# Mutating a minibinder against a CsgH-like protein

Target, a CsgH-like domain-containing protein from Hyphomicrobiales (possibly a single domain of it): MSGLRTTFVTGFAIAVAVFLNCTRAQLSSAAEPTMAIGCQIRVTPQNDMLRLEAVANGRASATGTYRFEILKQSSTGTSQNVQSGAFTLDADRDAILTTVVLDGSARGHYRARLTLDSKEFGSVSCVSP

Starting design, a minibinder of 91 residues: MDKKYLDILEQQIEFFNLDQDREIENRFDFDNGITIYFKMKAEDGKVKVASLKFTASNDNIEEVEEFAKKLIKRIKLLFPDVEIEFEIKEE

Modelled complex:
Amino acid sequence: MSGLRTTFVTGFAIAVAVFLNCTRAQLSSAAEPTMAIGCQIRVTPQNDMLRLEAVANGRASATGTYRFEILKQSSTGTSQNVQSGAFTLDADRDAILTTVVLDGSARGHYRARLTLDSKEFGSVSCVSP
Amino acid sequence: MDKKYLDILEQQIEFFNLDQDREIENRFDFDNGITIYFKMKAEDGKVKVASLKFTASNDNIEEVEEFAKKLIKRIKLLFPDVEIEFEIKEE
Repeated sequence: MSGLRTTFVTGFAIAVAVFLNCTRAQLSSAAEPTMAIGCQIRVTPQNDMLRLEAVANGRASATGTYRFEILKQSSTGTSQNVQSGAFTLDADRDAILTTVVLDGSARGHYRARLTLDSKEFGSVSCVSP
Repeated sequence: MDKKYLDILEQQIEFFNLDQDREIENRFDFDNGITIYFKMKAEDGKVKVASLKFTASNDNIEEVEEFAKKLIKRIKLLFPDVEIEFEIKEE
């Protein structure tokens, strides 16, 4: 009358394996790639102008180069701004790499791309808008 | 040419920090046919050369010359050791 013991053990082993796999998946997901570095383009309207700041950020220190490209096509004409240089990023501290000012007509009429090429983590890019 | 653009370029030059090596290259194409090309490179804490190229028509070349003089004066004030490469071309 003890044949239920084998079915019980099999059922518990499957449940434990599933539970451990879920736990591993959660740990893997938690370790997954919040990028160690990132970028953003901060846009601030100011009077009759538009200020764009190229920013590097992240939880890791990095060094490398950046390229900041802005195309504006508005009622006042077309402009291209290309800036590049070295950057140094300290972990958990934002780095303002450069600032570009456009005339206020650029609102809704520009495209910007920031690319960081880090020695430690490869390339990241971001756009505005 | 709107005086606002002199203010914009002057601010851009004032934001040009020398704390790291960097380069800017700007082109402006205005509705009235004026173009401005502007390039500056910082190396070893200084700007050695700034390049300014303008195009203008006969109708607006005097305005462009005045604009260029003001901009060059500002660049030299901020970067006293700079050598200006200046060109103005009439279309």

The site is mostly β-strand. The target's Thr78 to Thr88 pair edge to edge with the binder's first strand and adjoining loop, while the target's Leu97 to Asp103 and Met49 face the binder's first helix. All structures and outcomes here are computed, not measured.

Each trial makes one mutation in the reference, the best binder so far, which at first is the starting design.

## Trial 1

What follows from changing glutamine 12 to asparagine in the binder's first helix?

Prediction: The mutant is predicted to bind far better and becomes the reference. Gln12 hydrogen-bonds to the backbone of the target's Thr99 and rests against Val100. Asn12 instead bonds to the backbone of the target's Val101 and nestles against that residue. Elsewhere, the binder's Arg22 gains a hydrogen bond to the target's Gln83, while the binder's Ile8 leaves the target's Met49. The shorter amide probably fits the gap between helix and target strand better.

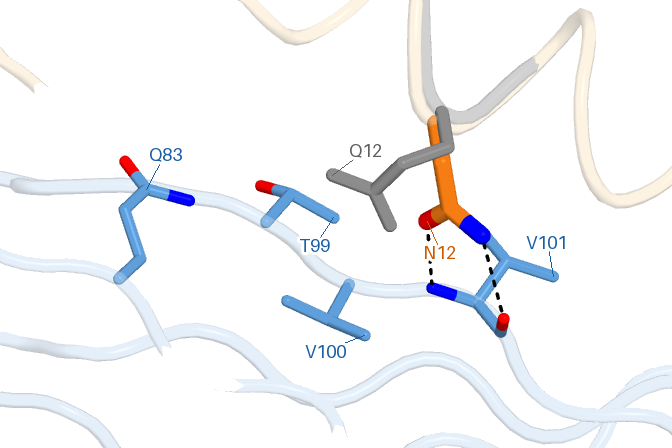
Glutamine 12 (gray) to asparagine (orange), with the target's Gln83, Thr99, Val100 and Val101 in blue. In every panel, a dashed line is a polar contact in that particular model; the discussion ignores those that don't recur across predictions.

## Trial 2

How does the binder fare with glutamate 23 to valine, in its first strand?

Prediction: It comes out behind in the prediction. Either residue makes the same backbone hydrogen bond with the target's Ser84, and the binder's Ile8 regains the target's Met49. Valine generally suits strands, and these contacts do not explain the setback.

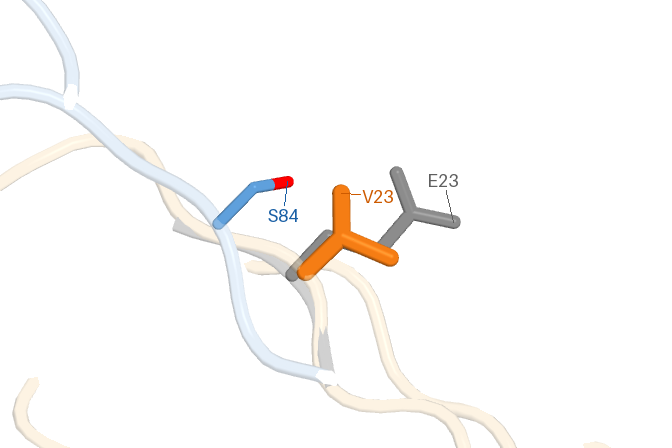
Glutamate 23 to valine, beside the target's Ser84.

## Trial 3

What is the effect of arginine 22 to methionine, in the same strand?

Prediction: The predicted effect is strongly negative. Arg22 hydrogen-bonds to the target's Tyr66, Gln83 and Leu97 backbone, whereas Met22 only grazes the area. The binder's Tyr5 also loses its packing against the target's Asp103. Methionine is long but has no side-chain donors, which suggests that this spot needs arginine's polar tip as well as its reach.

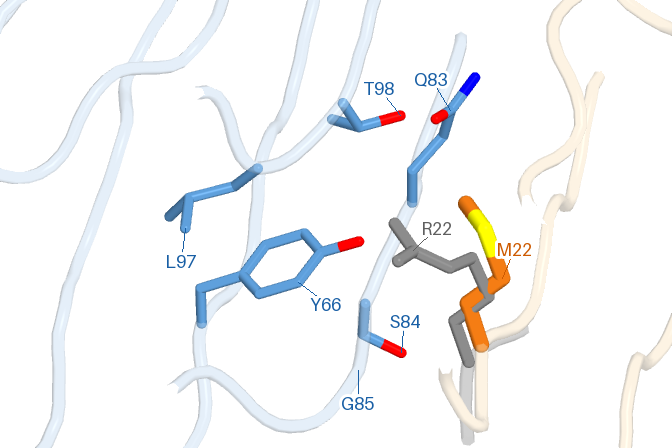
Arginine 22 to methionine, among the target's Tyr66, Gln83, Ser84, Gly85, Leu97 and Thr98.

## Trial 4

Does lysine 89 to glutamate, in the binder's fourth strand, make a difference?

Prediction: The mutation is predicted to be neutral, and the reference stays. Neither residue keeps in touch with the target, which is probably why even a charge reversal passes unnoticed.

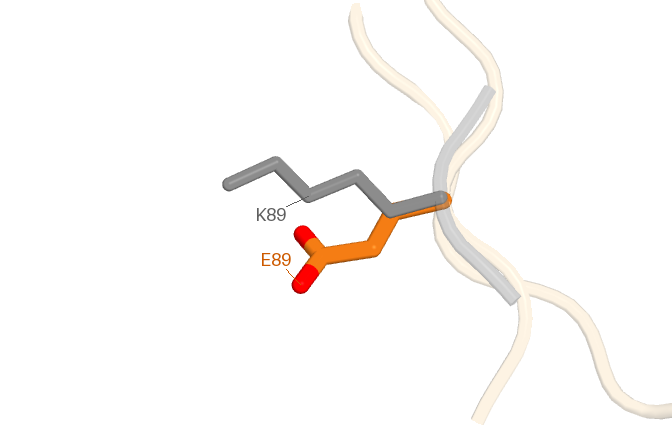
Lysine 89 to glutamate, with no target residue near enough to draw.

## Trial 5

What happens with arginine 22 to serine, in the first strand?

Prediction: This variant is predicted to bind worse. Ser22 merely brushes the target's Tyr66, Ser84 and Gly85, and arginine's hydrogen bonds vanish. The binder's Ile8 picks up the target's Met49, and the binder's Gln20 bonds to the target's Thr88. Serine is polar but seems too short to replace arginine, so both substitutions point to the value of a long donor.

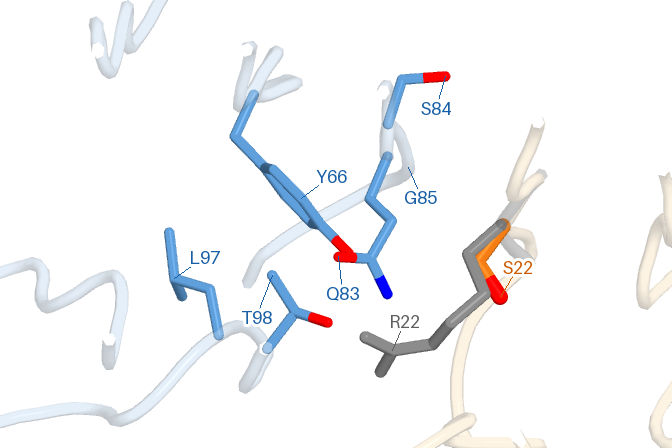
Arginine 22 to serine, with the target's Tyr66, Gln83, Ser84, Gly85, Leu97 and Thr98.

## Trial 6

Where does isoleucine 24 to valine, also in the first strand, leave the design?

Prediction: It comes out level in the prediction. Val24 leans on the target's Gln83 as Ile24 does, and the binder's Ile8 again reaches the target's Met49. Isoleucine's extra carbon appears dispensable.

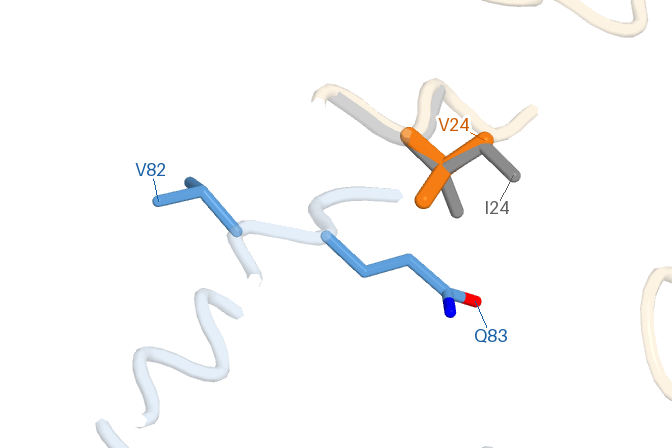
Isoleucine 24 to valine, next to the target's Val82 and Gln83.

## Trial 7

What does asparagine 12 to arginine do in the first helix?

Prediction: The mutant falls far behind in the prediction. Arg12 gives up asparagine's hydrogen bond and packing at the target's Val101 and lies against the target's Asn81 instead. The binder's Tyr5, Gln11 and Phe15 lose their packing with the target's Asp103, Met49 and Thr99, respectively. New hydrogen bonds form from the binder's Asp2 and Asp31 to the target's Thr76, and from the binder's Tyr5 to the target's Ser74. The long side chain probably cannot fit where asparagine sits and displaces the helix.

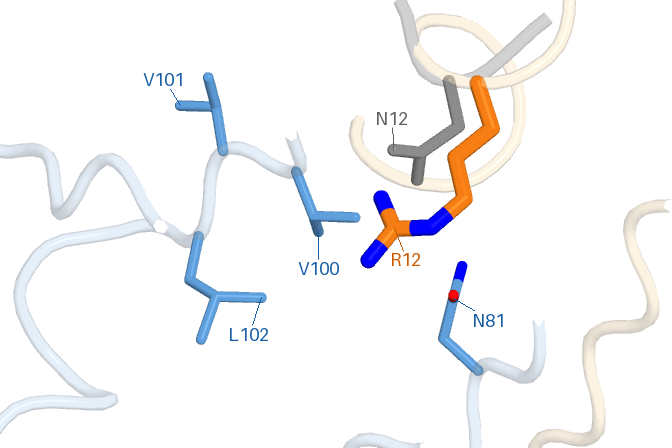
Asparagine 12 to arginine, with the old binder laid onto the new pose, near the target's Asn81, Val100, Val101 and Leu102.

## Trial 8

How does isoleucine 24 to methionine, in the first strand, compare with the reference?

Prediction: The two are predicted to bind about equally. Met24 keeps the contact with the target's Gln83, although the binder's Arg22 loses its hydrogen bond to that residue. The binder's Lys4 gains a salt bridge with the target's Asp103, and the binder's Asp7 and Ile8 meet the target's Met49. Position 24 seems to accept nonpolar side chains of several shapes.

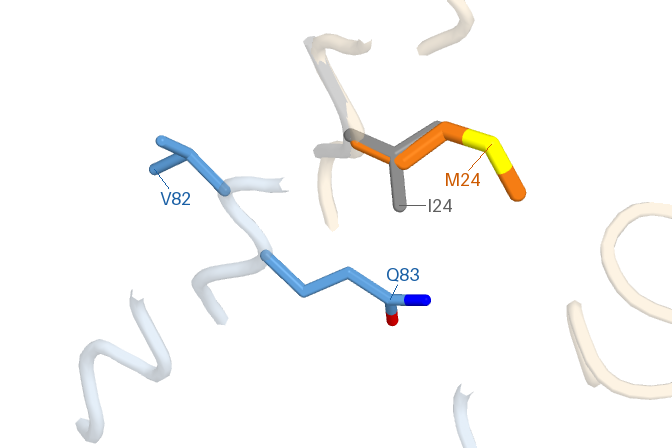
Isoleucine 24 to methionine, alongside the target's Val82 and Gln83.

## Trial 9

What comes of glutamate 23 to arginine, in the first strand?

Prediction: The predicted effect is negative. The backbone hydrogen bond with the target's Ser84 survives the charge reversal, and no other contact changes. As with valine, the contacts leave the loss unexplained.

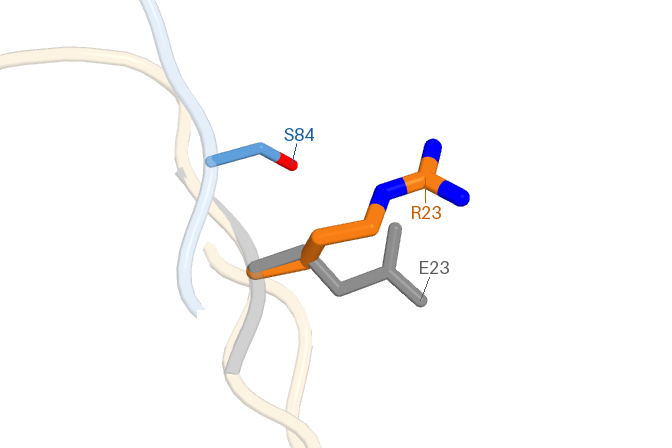
Glutamate 23 to arginine, with the old binder laid onto the new pose, by the target's Ser84.

## Trial 10

Further along that strand, what results from phenylalanine 28 to tyrosine?

Prediction: The mutation is predicted to be beneficial, and this design, which also carries Asn12, becomes the reference. The ring still lies against the target's Ser79, and Tyr28 adds a hydrogen bond to the target's Asn81. The binder's Asp31 gains packing and a backbone hydrogen bond with the target's Thr76, and the binder's Ile8 touches the target's Met49. The hydroxyl likely suits this polar surface, adding a bond without sacrificing the ring's fit.

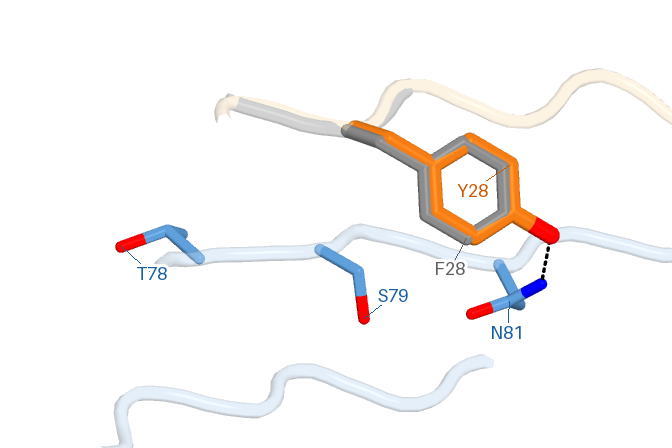
Phenylalanine 28 to tyrosine, with the old binder laid onto the new pose, near the target's Thr78, Ser79 and Asn81.

## Trial 11

What is the outcome of glutamate 23 to alanine, in the first strand?

Prediction: The predicted effect is negligible, so Glu23 stays. Ala23 retains the backbone bond with the target's Ser84, and the binder's Asn12 adds contact with the target's Val100. The negative charge appears unnecessary, at least in this reference, so its removal is a doubtful explanation for the valine and arginine results.

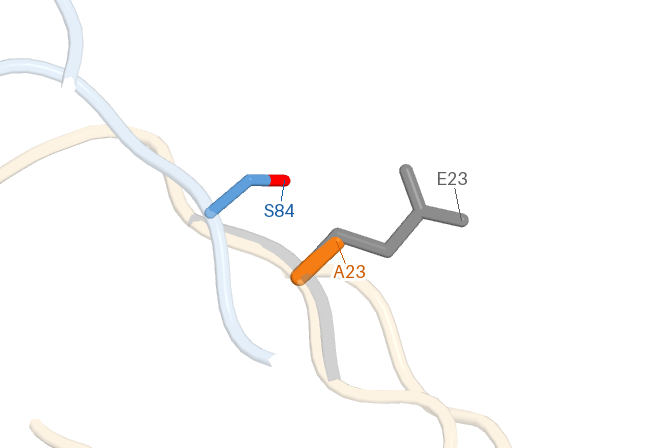
Glutamate 23 to alanine, opposite the target's Ser84.

## Trial 12

How does the first helix respond to phenylalanine 15 to asparagine?

Prediction: Predicted binding is about the same, and the reference is unchanged. Phe15 covers the target's Thr99 and Val101. Asn15 loses Val101 but stays against Thr99 and hydrogen-bonds to its backbone. The polar bond may make up for the lost nonpolar contact.

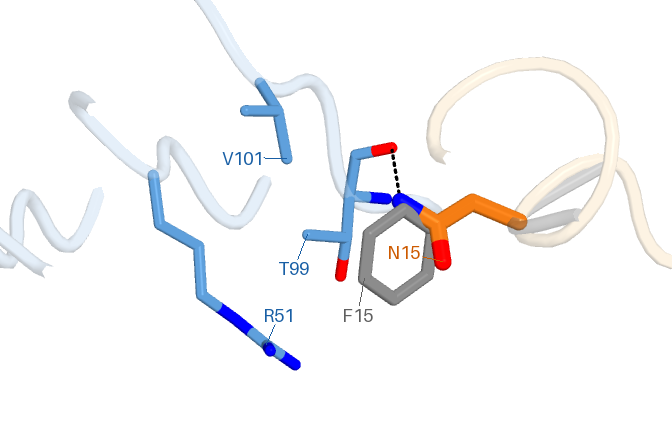
Phenylalanine 15 to asparagine, with the target's Arg51, Thr99 and Val101.

## Trial 13

What happens on changing tyrosine 28 to histidine in the first strand?

Prediction: The design is predicted to bind much worse. His28 sits against the target's Thr78 and Ser79 but lacks tyrosine's hydrogen bond to Asn81. The binder's Tyr5, Gln20 and Arg22 also lose contacts with the target's Thr76, Ala86 and Gln83, respectively. Phenylalanine lacks the Asn81 bond too, so the size of this drop suggests that the smaller, more polar ring also fits less well.

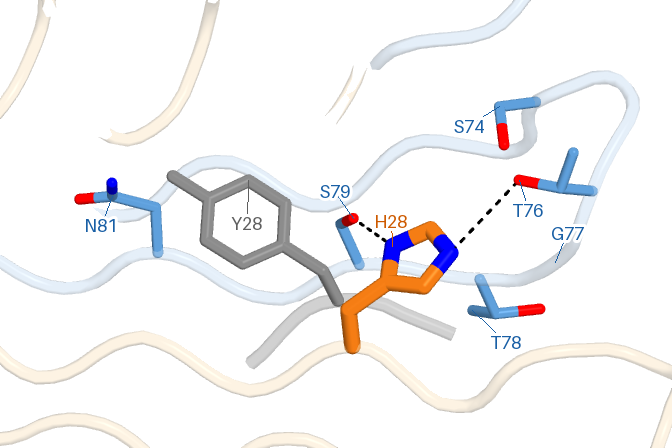
Tyrosine 28 to histidine, amid the target's Ser74, Thr76, Gly77, Thr78, Ser79 and Asn81.

## Trial 14

Does isoleucine 8 to leucine, in the first helix, alter the result?

Prediction: Neither version comes out ahead in the prediction, and Ile8 is kept. Both touch the target's Met49 and Val101, with leucine trading Asp103 for Leu102. This largely nonpolar patch seems to accommodate either isomer.

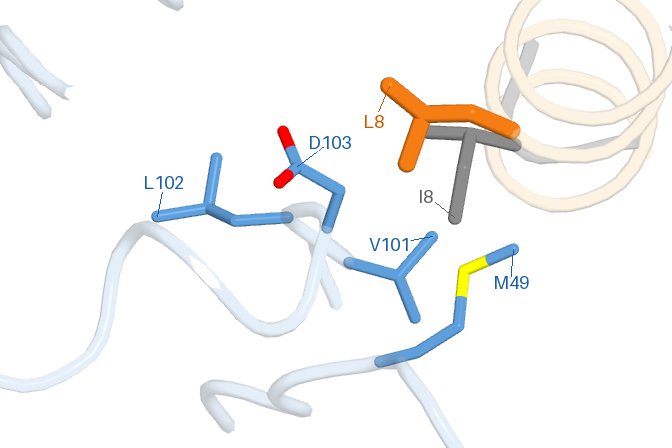
Isoleucine 8 to leucine, facing the target's Met49, Val101, Leu102 and Asp103.

## Trial 15

What does glutamate 85 to methionine bring in the fourth strand?

Prediction: The change is predicted to be neutral and is not kept. Neither side chain makes lasting contact with the target, so the added nonpolar surface presumably has nothing to hold.

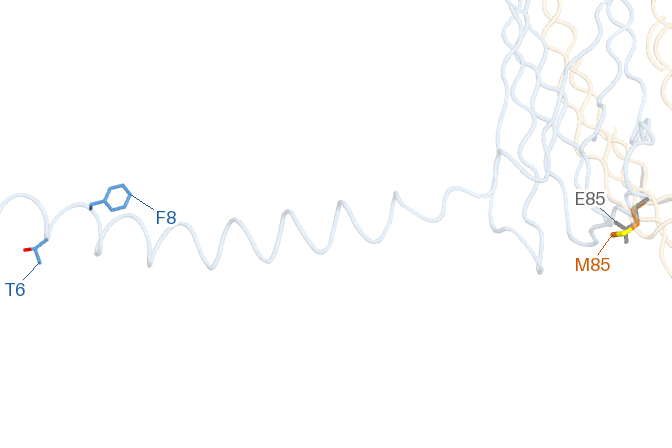
Glutamate 85 to methionine, with the target's Thr6 and Phe8.

## Trial 16

How does aspartate 29 to asparagine fare at the end of the first strand?

Prediction: It roughly ties with the reference in the prediction, so Asp29 remains. Asn29 keeps the backbone pairing with the target's Thr78 and adds a further hydrogen bond to that residue. Such a bond may merely replace one with water, bringing little net gain.

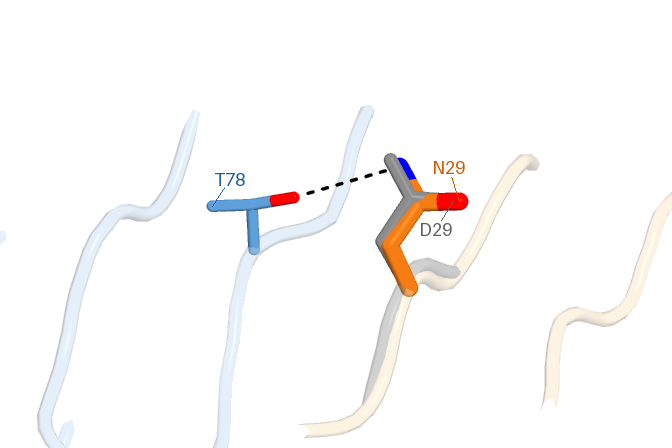
Aspartate 29 to asparagine, beside the target's Thr78.

## Trial 17

In the first helix, what follows from phenylalanine 15 to histidine?

Prediction: The mutant is predicted to bind about as well, and the reference stands. His15 stays against the target's Thr99 and loses Val101, without the hydrogen bond that asparagine makes. Compensation therefore seems unnecessary, and this position's contact with Val101 may simply matter little.

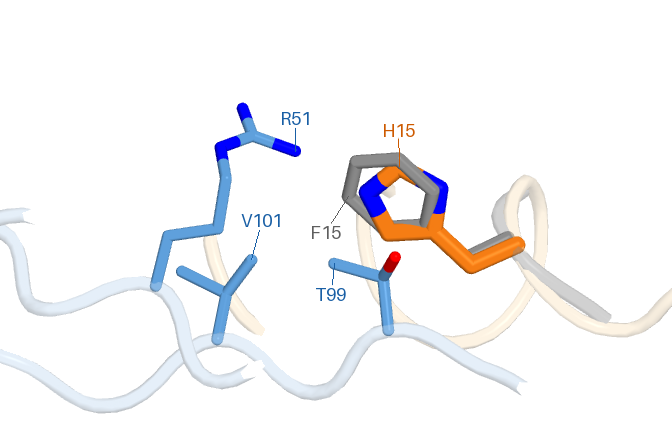
Phenylalanine 15 to histidine, near the target's Arg51, Thr99 and Val101.

## Trial 18

What is the effect of glutamine 20 to arginine, in the loop before the first strand?

Prediction: The predicted effect is neutral, and Gln20 stays. Glutamine rests against the target's Ala86, while arginine hydrogen-bonds to the Ala86 backbone and reaches the target's Leu97. Restraining a long, flexible side chain may cost about as much as these contacts return.

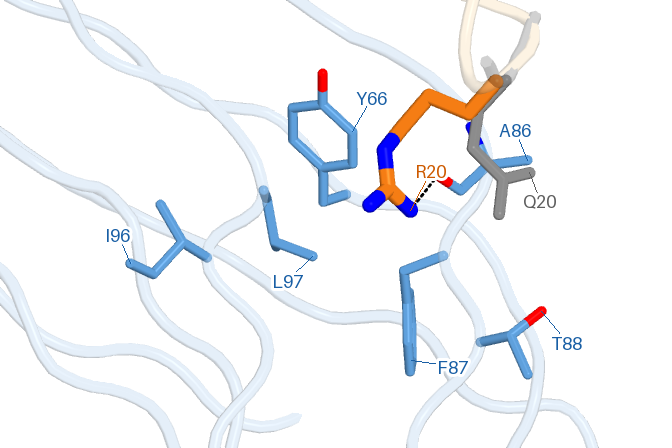
Glutamine 20 to arginine, with the target's Tyr66, Ala86, Phe87, Thr88, Ile96 and Leu97.

## The final design

The best design carries glutamine 12 to asparagine and phenylalanine 28 to tyrosine. It is predicted to bind far better than the starting design, with a confidently modelled interface.

Final sequence: MDKKYLDILEQNIEFFNLDQDREIENRYDFDNGITIYFKMKAEDGKVKVASLKFTASNDNIEEVEEFAKKLIKRIKLLFPDVEIEFEIKEE

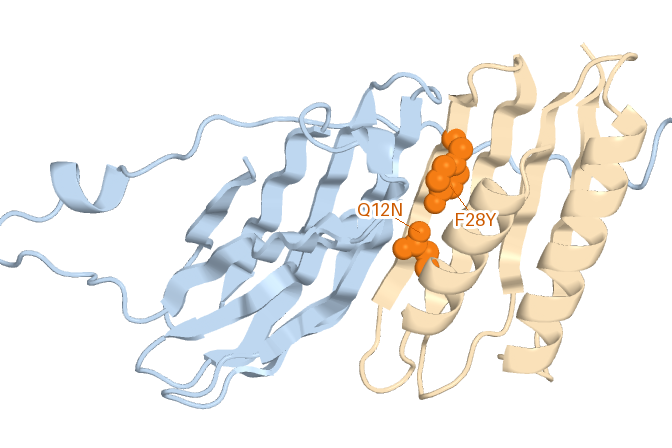
The whole final complex, with the target in pale blue, the binder in pale orange and the side chains that differ from the start as orange spheres.

## What this target wants from a binder

The predictions favor a binder that extends the target's sheet, with the backbone of binder residues 21, 23, 25, 27, 29 and 31 pairing along the target from Ala86 to Thr76.

Among the binder side chains tested, those at 12, 22 and 28 matter most. Position 12 favors a short amide that bonds to the target's Val101 backbone. Position 22 favors arginine, a long donor that reaches the target's Tyr66, Gln83 and Leu97. Position 28 favors tyrosine, which lies against the target's Ser79 and bonds to Asn81.

The binder's positions 8 and 24 accept the nonpolar alternatives tried, and 15, 20 and 29 tolerate the polar ones, with no predicted gain even when a hydrogen bond is added. Mutations at 85 and 89, which do not engage the target, change little. The predictions argue against arginine at 12, methionine or serine at 22, histidine at 28 and, for reasons the contacts do not reveal, valine or arginine at 23.